Biochemist: The target is a nucleotidyltransferase domain-containing protein from the Bacteroidota/Chlorobiota group: MPYGLSENILRQLTAVFDKYIQINEVILYGSRAKGNYNEGSDIDLTIVGDQLDFSILQQVNTDIDQLNLPWLFDISDYKTINNKKLIDHINRVGITIYKEEQ

The starting design is a 71-residue minibinder: MSKEETKKALEEAKEQARISPKLAINNLRLIVFYGGEFISELVKEAVKKEGKSVEEIFEEILELYEEVKNN

This is the structural model for those sequences.
Amino acid sequence: MPYGLSENILRQLTAVFDKYIQINEVILYGSRAKGNYNEGSDIDLTIVGDQLDFSILQQVNTDIDQLNLPWLFDISDYKTINNKKLIDHINRVGITIYKEEQ
Amino acid sequence: MSKEETKKALEEAKEQARISPKLAINNLRLIVFYGGEFISELVKEAVKKEGKSVEEIFEEILELYEEVKNN
């Protein structure tokens, strides 16, 4: 299972992201992307999209919660990250788990 | 986010915690991420008006804010 996420979980996440035309790409980073995670590790995602805002990502949080998965999802908006070390980390180890066709 | 939008989002997250603590935690992380500038001001206002029980709630918010700020 890639990153501790089954194909079924990735399909469920993809179904959520597909609902939002504003989502261009979702990038997994952190311990799961590096492969040094445990079963309780958070799932760190950053979402790419110029038209994203708080309301859209709040709705994404709601939809993911309804999947009833056993992990916390830490979701951020990539364009608003101003921590250089975090940006460098994402660029080095980040794994695209969702990308819109086009 | 505006100051009013941030305060509304915090109040919604507090209500969500009664139904889904995980959702509330995730939304608090998002609120700190977008509304960090205004969260400190909102905590000060809440302490002035409500006292100790509000302080405990916003202490958790401040702890979450520091975690996001330091990553």
């Amino acid at each position: 299972m890639p990153y501790g996420l089954s194909e079924n979980i990735l399909r469920q996440l993809t179904a959520v992201f597909d609902k939002y035309i504003q989502i261009n790409e979702v990038i997994l980073y952190g311990s799961r992307a590096k492969g040094n995670y445990n079963e309780g590790s958070d799932i760190d995602l950053t979402i790419v999209g110029d038209q994203l805002d708080f309301s859209i990502l709040q709705q994404v949080n709601t939809d993911i919660d309804q999947l009833n998965l056993p992990w916390l999802f830490d979701i951020s908006d990539y364009k608003t990250i101003n921590n250089k070390k975090l940006i460098d980390h994402i660029n080095r180890v980040g794994i695209t788990i969702y990308k819109e066709e086009q | 986010m505006s100051k009013e939008e941030t305060k509304k989002a915090l109040e919604e997250a507090k209500e969500q915690a009664r139904i889904s603590p995980k959702l509330a935690i995730n939304n608090l992380r998002l609120i700190v991420f977008y509304g960090g500038e205004f969260i400190s001001e909102l905590v000060k206002e809440a302490v002035k008006k409500e006292g100790k029980s509000v302080e405990e709630i916003f202490e958790e918010i401040l702890e979450l804010y520091e975690e996001v700020k330091n990553n």

How does it sit?

Structural biologist: Mostly through helix 2. Binder L30, I31 and Y34 gather around target F54, as do M1 and A9. Binder S20 and N27 hydrogen-bond to target D65 and N61, while R29 forms a salt bridge with target D42. Throughout, residues numbered below 40 are the binder's and the rest are the target's. These structures and binding effects are all computed, not measured, and may be mistaken.

Biochemist: L23, on helix 2, rests against target N61 and D65. What does L23V do?

Structural biologist: It brings a large predicted loss, with no reliable placement on the target. Valine is shorter and branches near the backbone, so it probably fits this spot poorly.

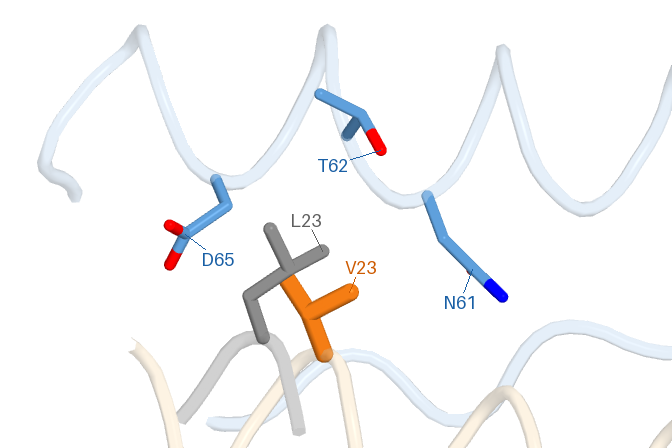
L23V near target N61, T62 and D65, with the old side chain gray, the new one orange and target residues blue. The close-ups each come from a single predicted structure, whose polar contacts are dashed; the text counts only contacts that most of the models share.

Biochemist: L30, on the same helix, contacts target F54, L57 and Q58. What about L30N?

Structural biologist: The mutant ranks far worse, and its position is uncertain. A polar amide likely cannot replace leucine against hydrophobic F54 and L57.

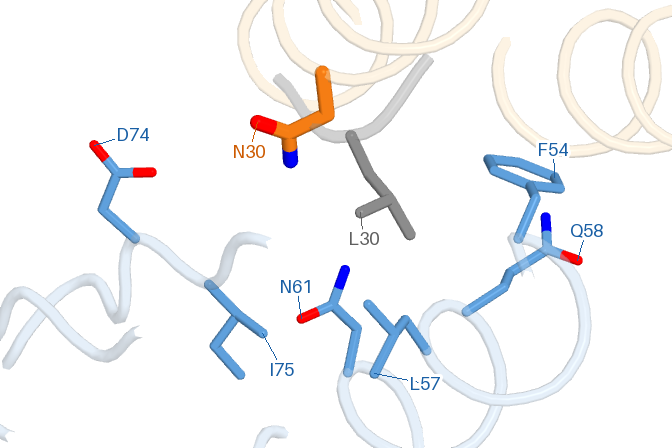
L30N laid onto the earlier design's pose, near target F54, L57 and Q58.

Biochemist: F33, further along helix 2, lies against target S76, D77, T80 and I81. And F33K?

Structural biologist: The modelled interaction gets much stronger, and this becomes the template, the design that later mutations build on. K33 forms a salt bridge with target D74 and still touches S76. Binder N26 now packs against F73 and hydrogen-bonds to its backbone, though Y34 loses D77 and K22 loses a hydrogen bond to the L69 backbone. A positive charge seems to suit this acidic strand better than an aromatic ring.

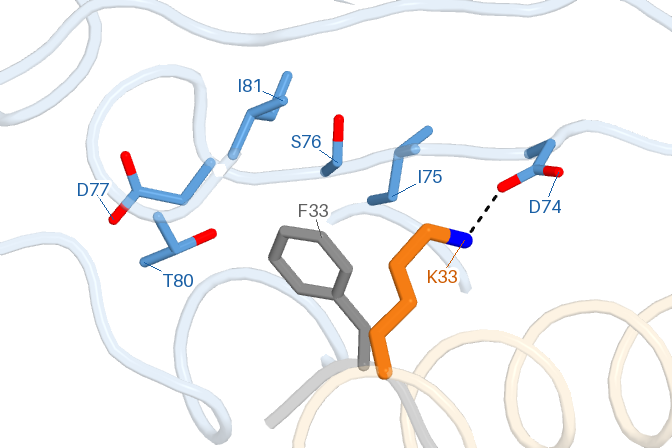
F33K beside target D74, S76 and D77.

Biochemist: In this template L30 touches target I75 as well as F54, L57 and Q58. How does L30F fare?

Structural biologist: There is a large predicted loss and no trustworthy pose. Phenylalanine is hydrophobic but may be too bulky, suggesting that size matters here alongside polarity.

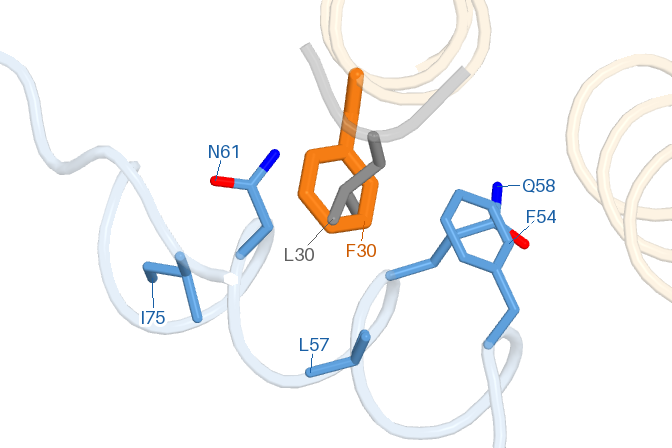
L30F among target F54, L57, Q58 and I75.

Biochemist: What if L23F puts a ring where leucine meets target N61 and D65?

Structural biologist: It ranks far worse. The ring keeps those contacts and adds T62, but binder S20 loses its hydrogen bond to D65, I25 leaves L72 and N26 stops packing on F73. The extra bulk may shift the binder.

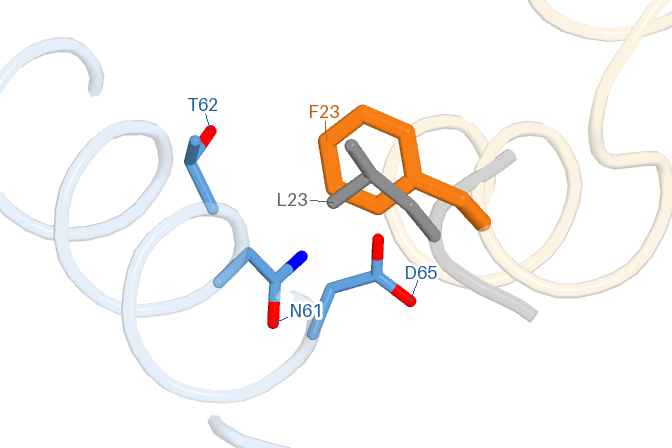
L23F beside target N61, T62 and D65.

Biochemist: And L23I, swapping that leucine against N61 and D65 for its isomer?

Structural biologist: The modelled interaction gets much weaker, without a dependable pose. Isoleucine branches early, like valine, which suggests that matching leucine's volume is not enough.

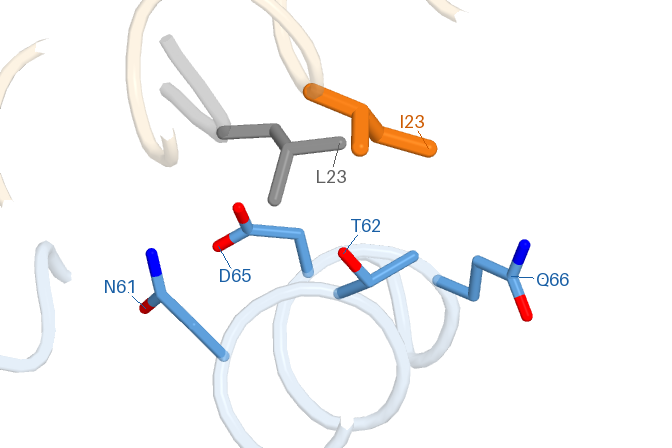
L23I near target N61, T62, D65 and Q66.

Biochemist: L23A trims the same N61 and D65 contact to a methyl group. What happens?

Structural biologist: A large predicted loss. A23 touches only D65. Binder Q16 picks up target T62, but K22 and I25 both lose L72. Alanine is probably too small to hold the original arrangement.

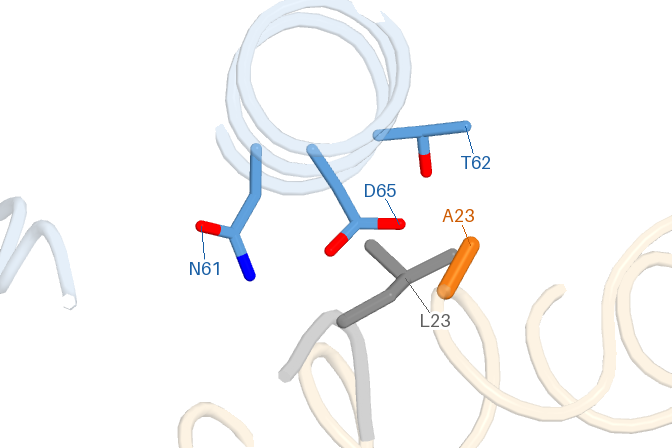
L23A alongside target N61, T62 and D65.

Biochemist: T6, on helix 1, has no steady contact with the target. What does T6L do?

Structural biologist: This mutant ranks far better and becomes the template, keeping F33K. L6 makes no steady target contact either, and the only addition is binder R29 packing on L72. The contacts hardly explain the result. Leucine favors helices more than threonine does, so it might steady the binder's fold.

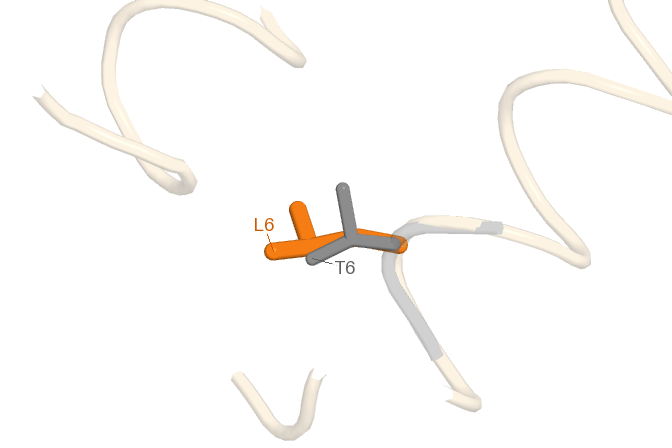
T6L, with no target residue close enough to be drawn.

Biochemist: L23 still sits on target N61 and D65. How about L23R?

Structural biologist: The modelled interaction weakens sharply. R23 forms a salt bridge with D65, but N61 contact goes, along with the S20 hydrogen bond and the packing of I25 on L72 and N26 on F73. The charge pair apparently cannot make up for leucine's fit.

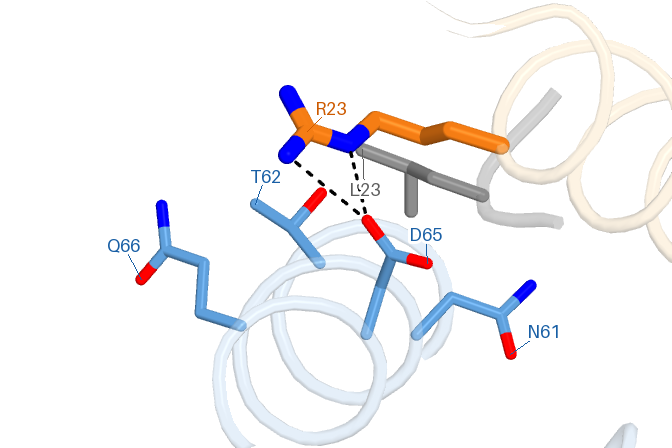
L23R near target N61, D65 and Q66.

Biochemist: K22, on helix 2, leans on target L72. What comes of K22E?

Structural biologist: It ranks far worse. E22 still touches L72 but brings its negative charge close to D65, while binder I25 and N26 lose L72 and F73. Repulsion is the likely cause.

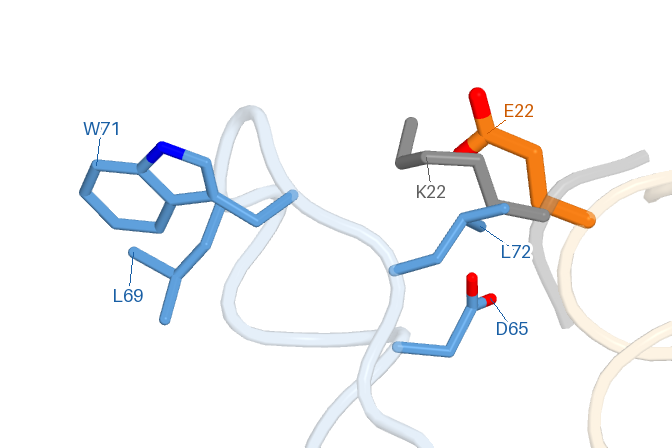
K22E near target D65, L69 and L72.

Biochemist: I31, also on helix 2, contacts target F54. And I31L?

Structural biologist: That is a predicted loss, though a more moderate one. L31 still touches F54, and binder K33 even gains a hydrogen bond to the I75 backbone. The contacts offer no clear reason; perhaps isoleucine fits the ring better.

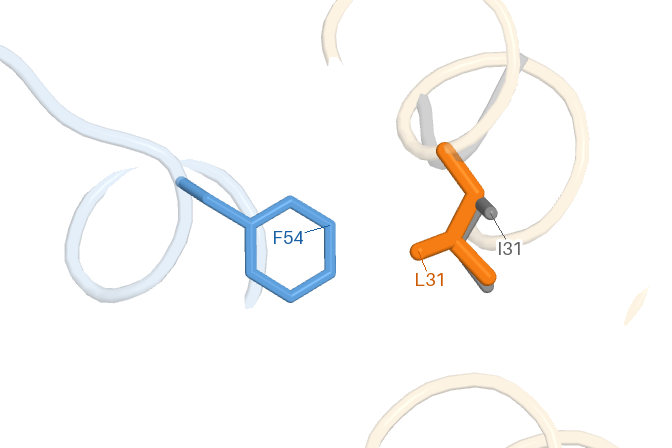
I31L next to target F54.

Biochemist: S20, in the loop before helix 2, hydrogen-bonds to target D65. What does S20P do?

Structural biologist: The mutant ranks far worse and cannot be placed reliably. Proline has neither a hydroxyl nor a backbone NH to donate, and it may also distort the loop.

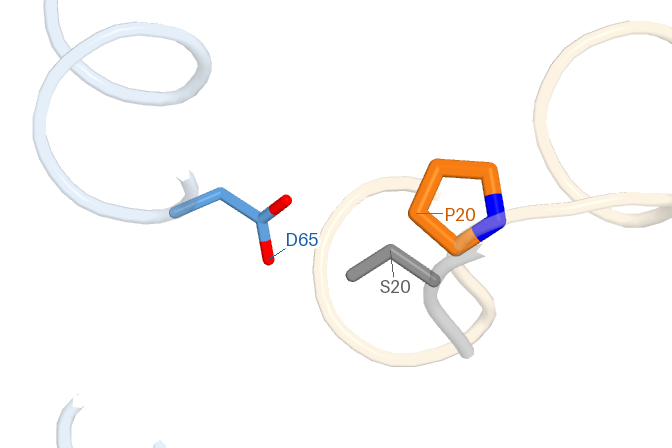
S20P beside target D65.

Biochemist: A9 touches target F54 from helix 1. What about A9I?

Structural biologist: The predicted loss is large, although I9 still touches F54. The contacts don't account for it, but a bigger, branched side chain could crowd this spot.

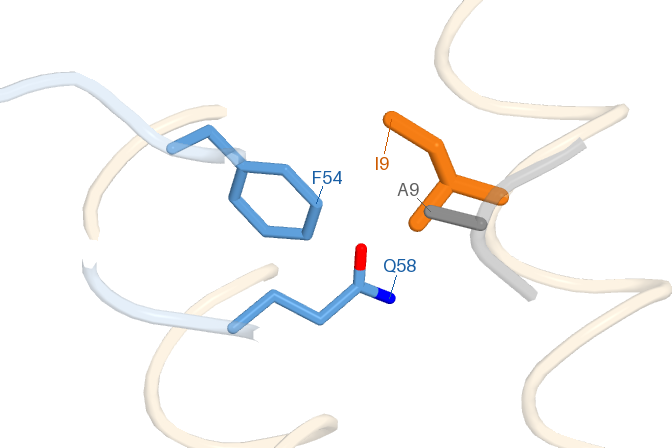
A9I near target F54 and Q58.

Biochemist: L23N puts an amide where leucine meets target N61 and D65. How does that rank?

Structural biologist: Far worse. N23 hydrogen-bonds to T62 and touches D65, and binder K22 gains a salt bridge with D65. Yet I25 and N26 lose L72 and F73, so the new polar contacts seem a poor trade for leucine's packing.

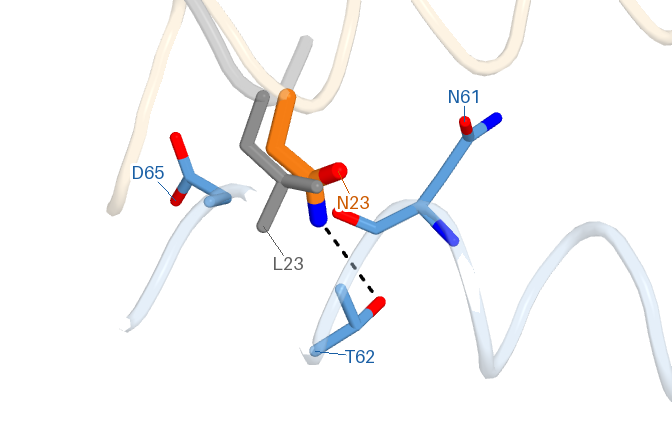
L23N among target N61, T62 and D65.

Biochemist: Returning to K22, which rests on target L72, what does K22R do?

Structural biologist: The ranking is essentially unchanged, so the template keeps lysine. R22 retains L72, forms a salt bridge with D65, and hydrogen-bonds to N68 and the backbones of D65 and L69. Either positive residue appears acceptable, and the extra bonds may count for little in competition with water.

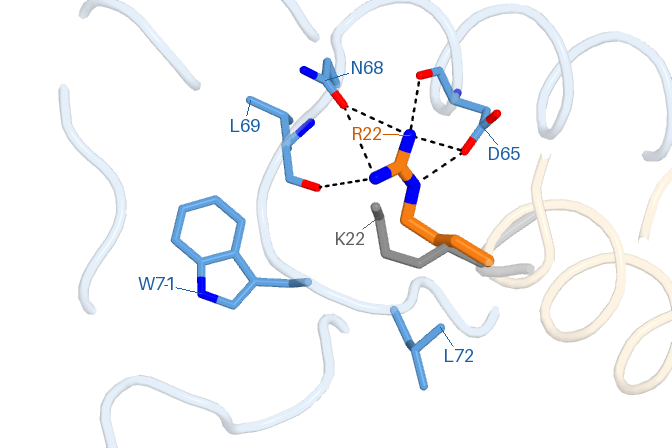
K22R near target D65, N68, L69 and L72.

Biochemist: E12, on helix 1, only grazes target Q58. And E12S?

Structural biologist: The modelled interaction stays about the same, and the mutation is not kept. S12 has no steady target contact, suggesting that glutamate contributes little there.

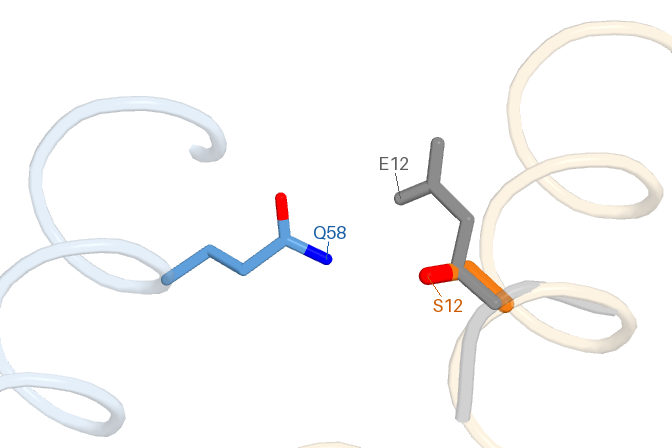
E12S near target Q58.

Biochemist: What about L23I with T6L now present, again replacing the leucine against target N61 and D65?

Structural biologist: It gives a large predicted loss here too. This time there is a pose, with I23 touching both residues. However, binder S20 and N26 lose their hydrogen bonds to D65 and the F73 backbone, and I25 leaves L72. Leucine's shape probably helps position its neighbors.

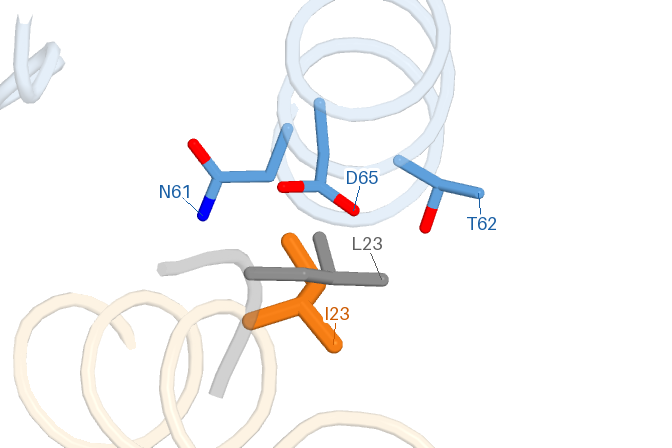
L23I against target N61, T62 and D65.

Biochemist: And L30N on this template, where leucine contacts target F54, L57 and Q58?

Structural biologist: Once more the modelled interaction is much weaker, with no convincing pose. The patch still seems to need a hydrophobic side chain of leucine's size.

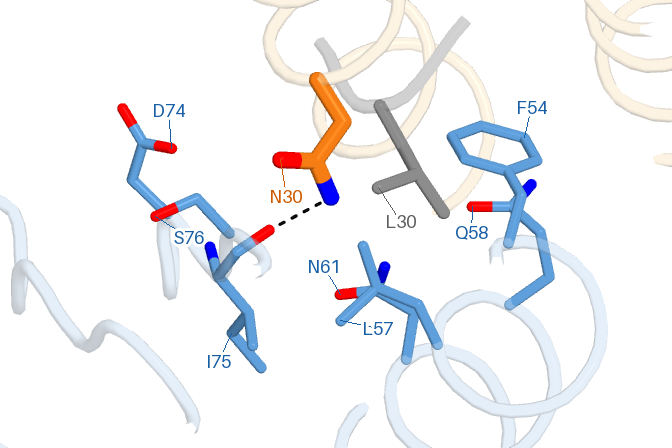
L30N near target F54, L57, Q58 and I75.

Biochemist: E12Q removes the charge from the glutamate that brushes target Q58. What follows?

Structural biologist: It ranks about level with the template, which stays as it is. Q12 hydrogen-bonds to Q58, and binder K22 picks up P70. As with serine, this peripheral position seems to matter little.

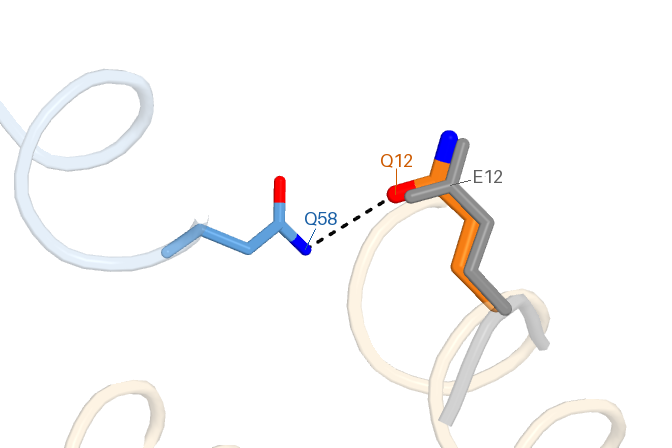
E12Q beside target Q58.

Biochemist: Which design comes out best overall?

Structural biologist: The one carrying F33K and T6L, which ranks far better than the start and has a confidently predicted interface: MSKEELKKALEEAKEQARISPKLAINNLRLIVKYGGEFISELVKEAVKKEGKSVEEIFEEILELYEEVKNN

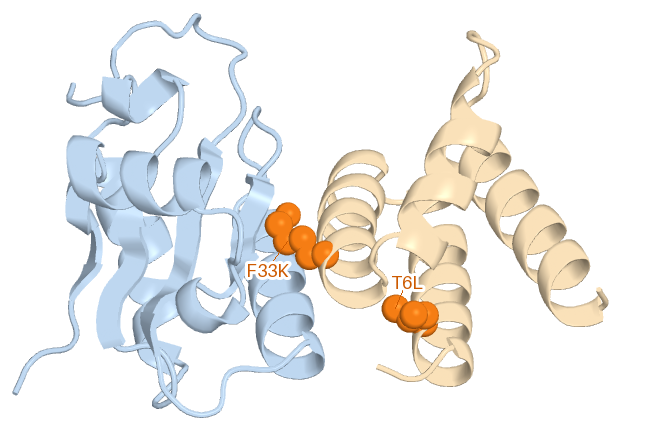
The final complex, with the target pale blue, the binder pale orange and the side chains changed from the start as orange spheres.

Biochemist: So what does this target want from a binder?

Structural biologist: The predictions favor a helix carrying leucine at 23, against target N61 and D65, and leucine at 30, against F54, L57 and Q58. Every replacement tried at either position brings a large predicted loss. Around F54, they prefer isoleucine to leucine at 31 and alanine to isoleucine at 9.

They also favor positive charge facing the target's aspartates: lysine at 33 for D74, and lysine or arginine at 22, near D65. Serine at 20 supplies a hydrogen bond to D65. Binder I25, N26, N27, R29 and Y34 add further contacts, but none is tested by mutation. Away from the interface, leucine ranks much better than threonine at 6, while position 12 tolerates both changes tried.

The things to avoid are negative charge at 22, proline at 20, and giving up a well-fitting leucine for a new hydrogen bond or salt bridge.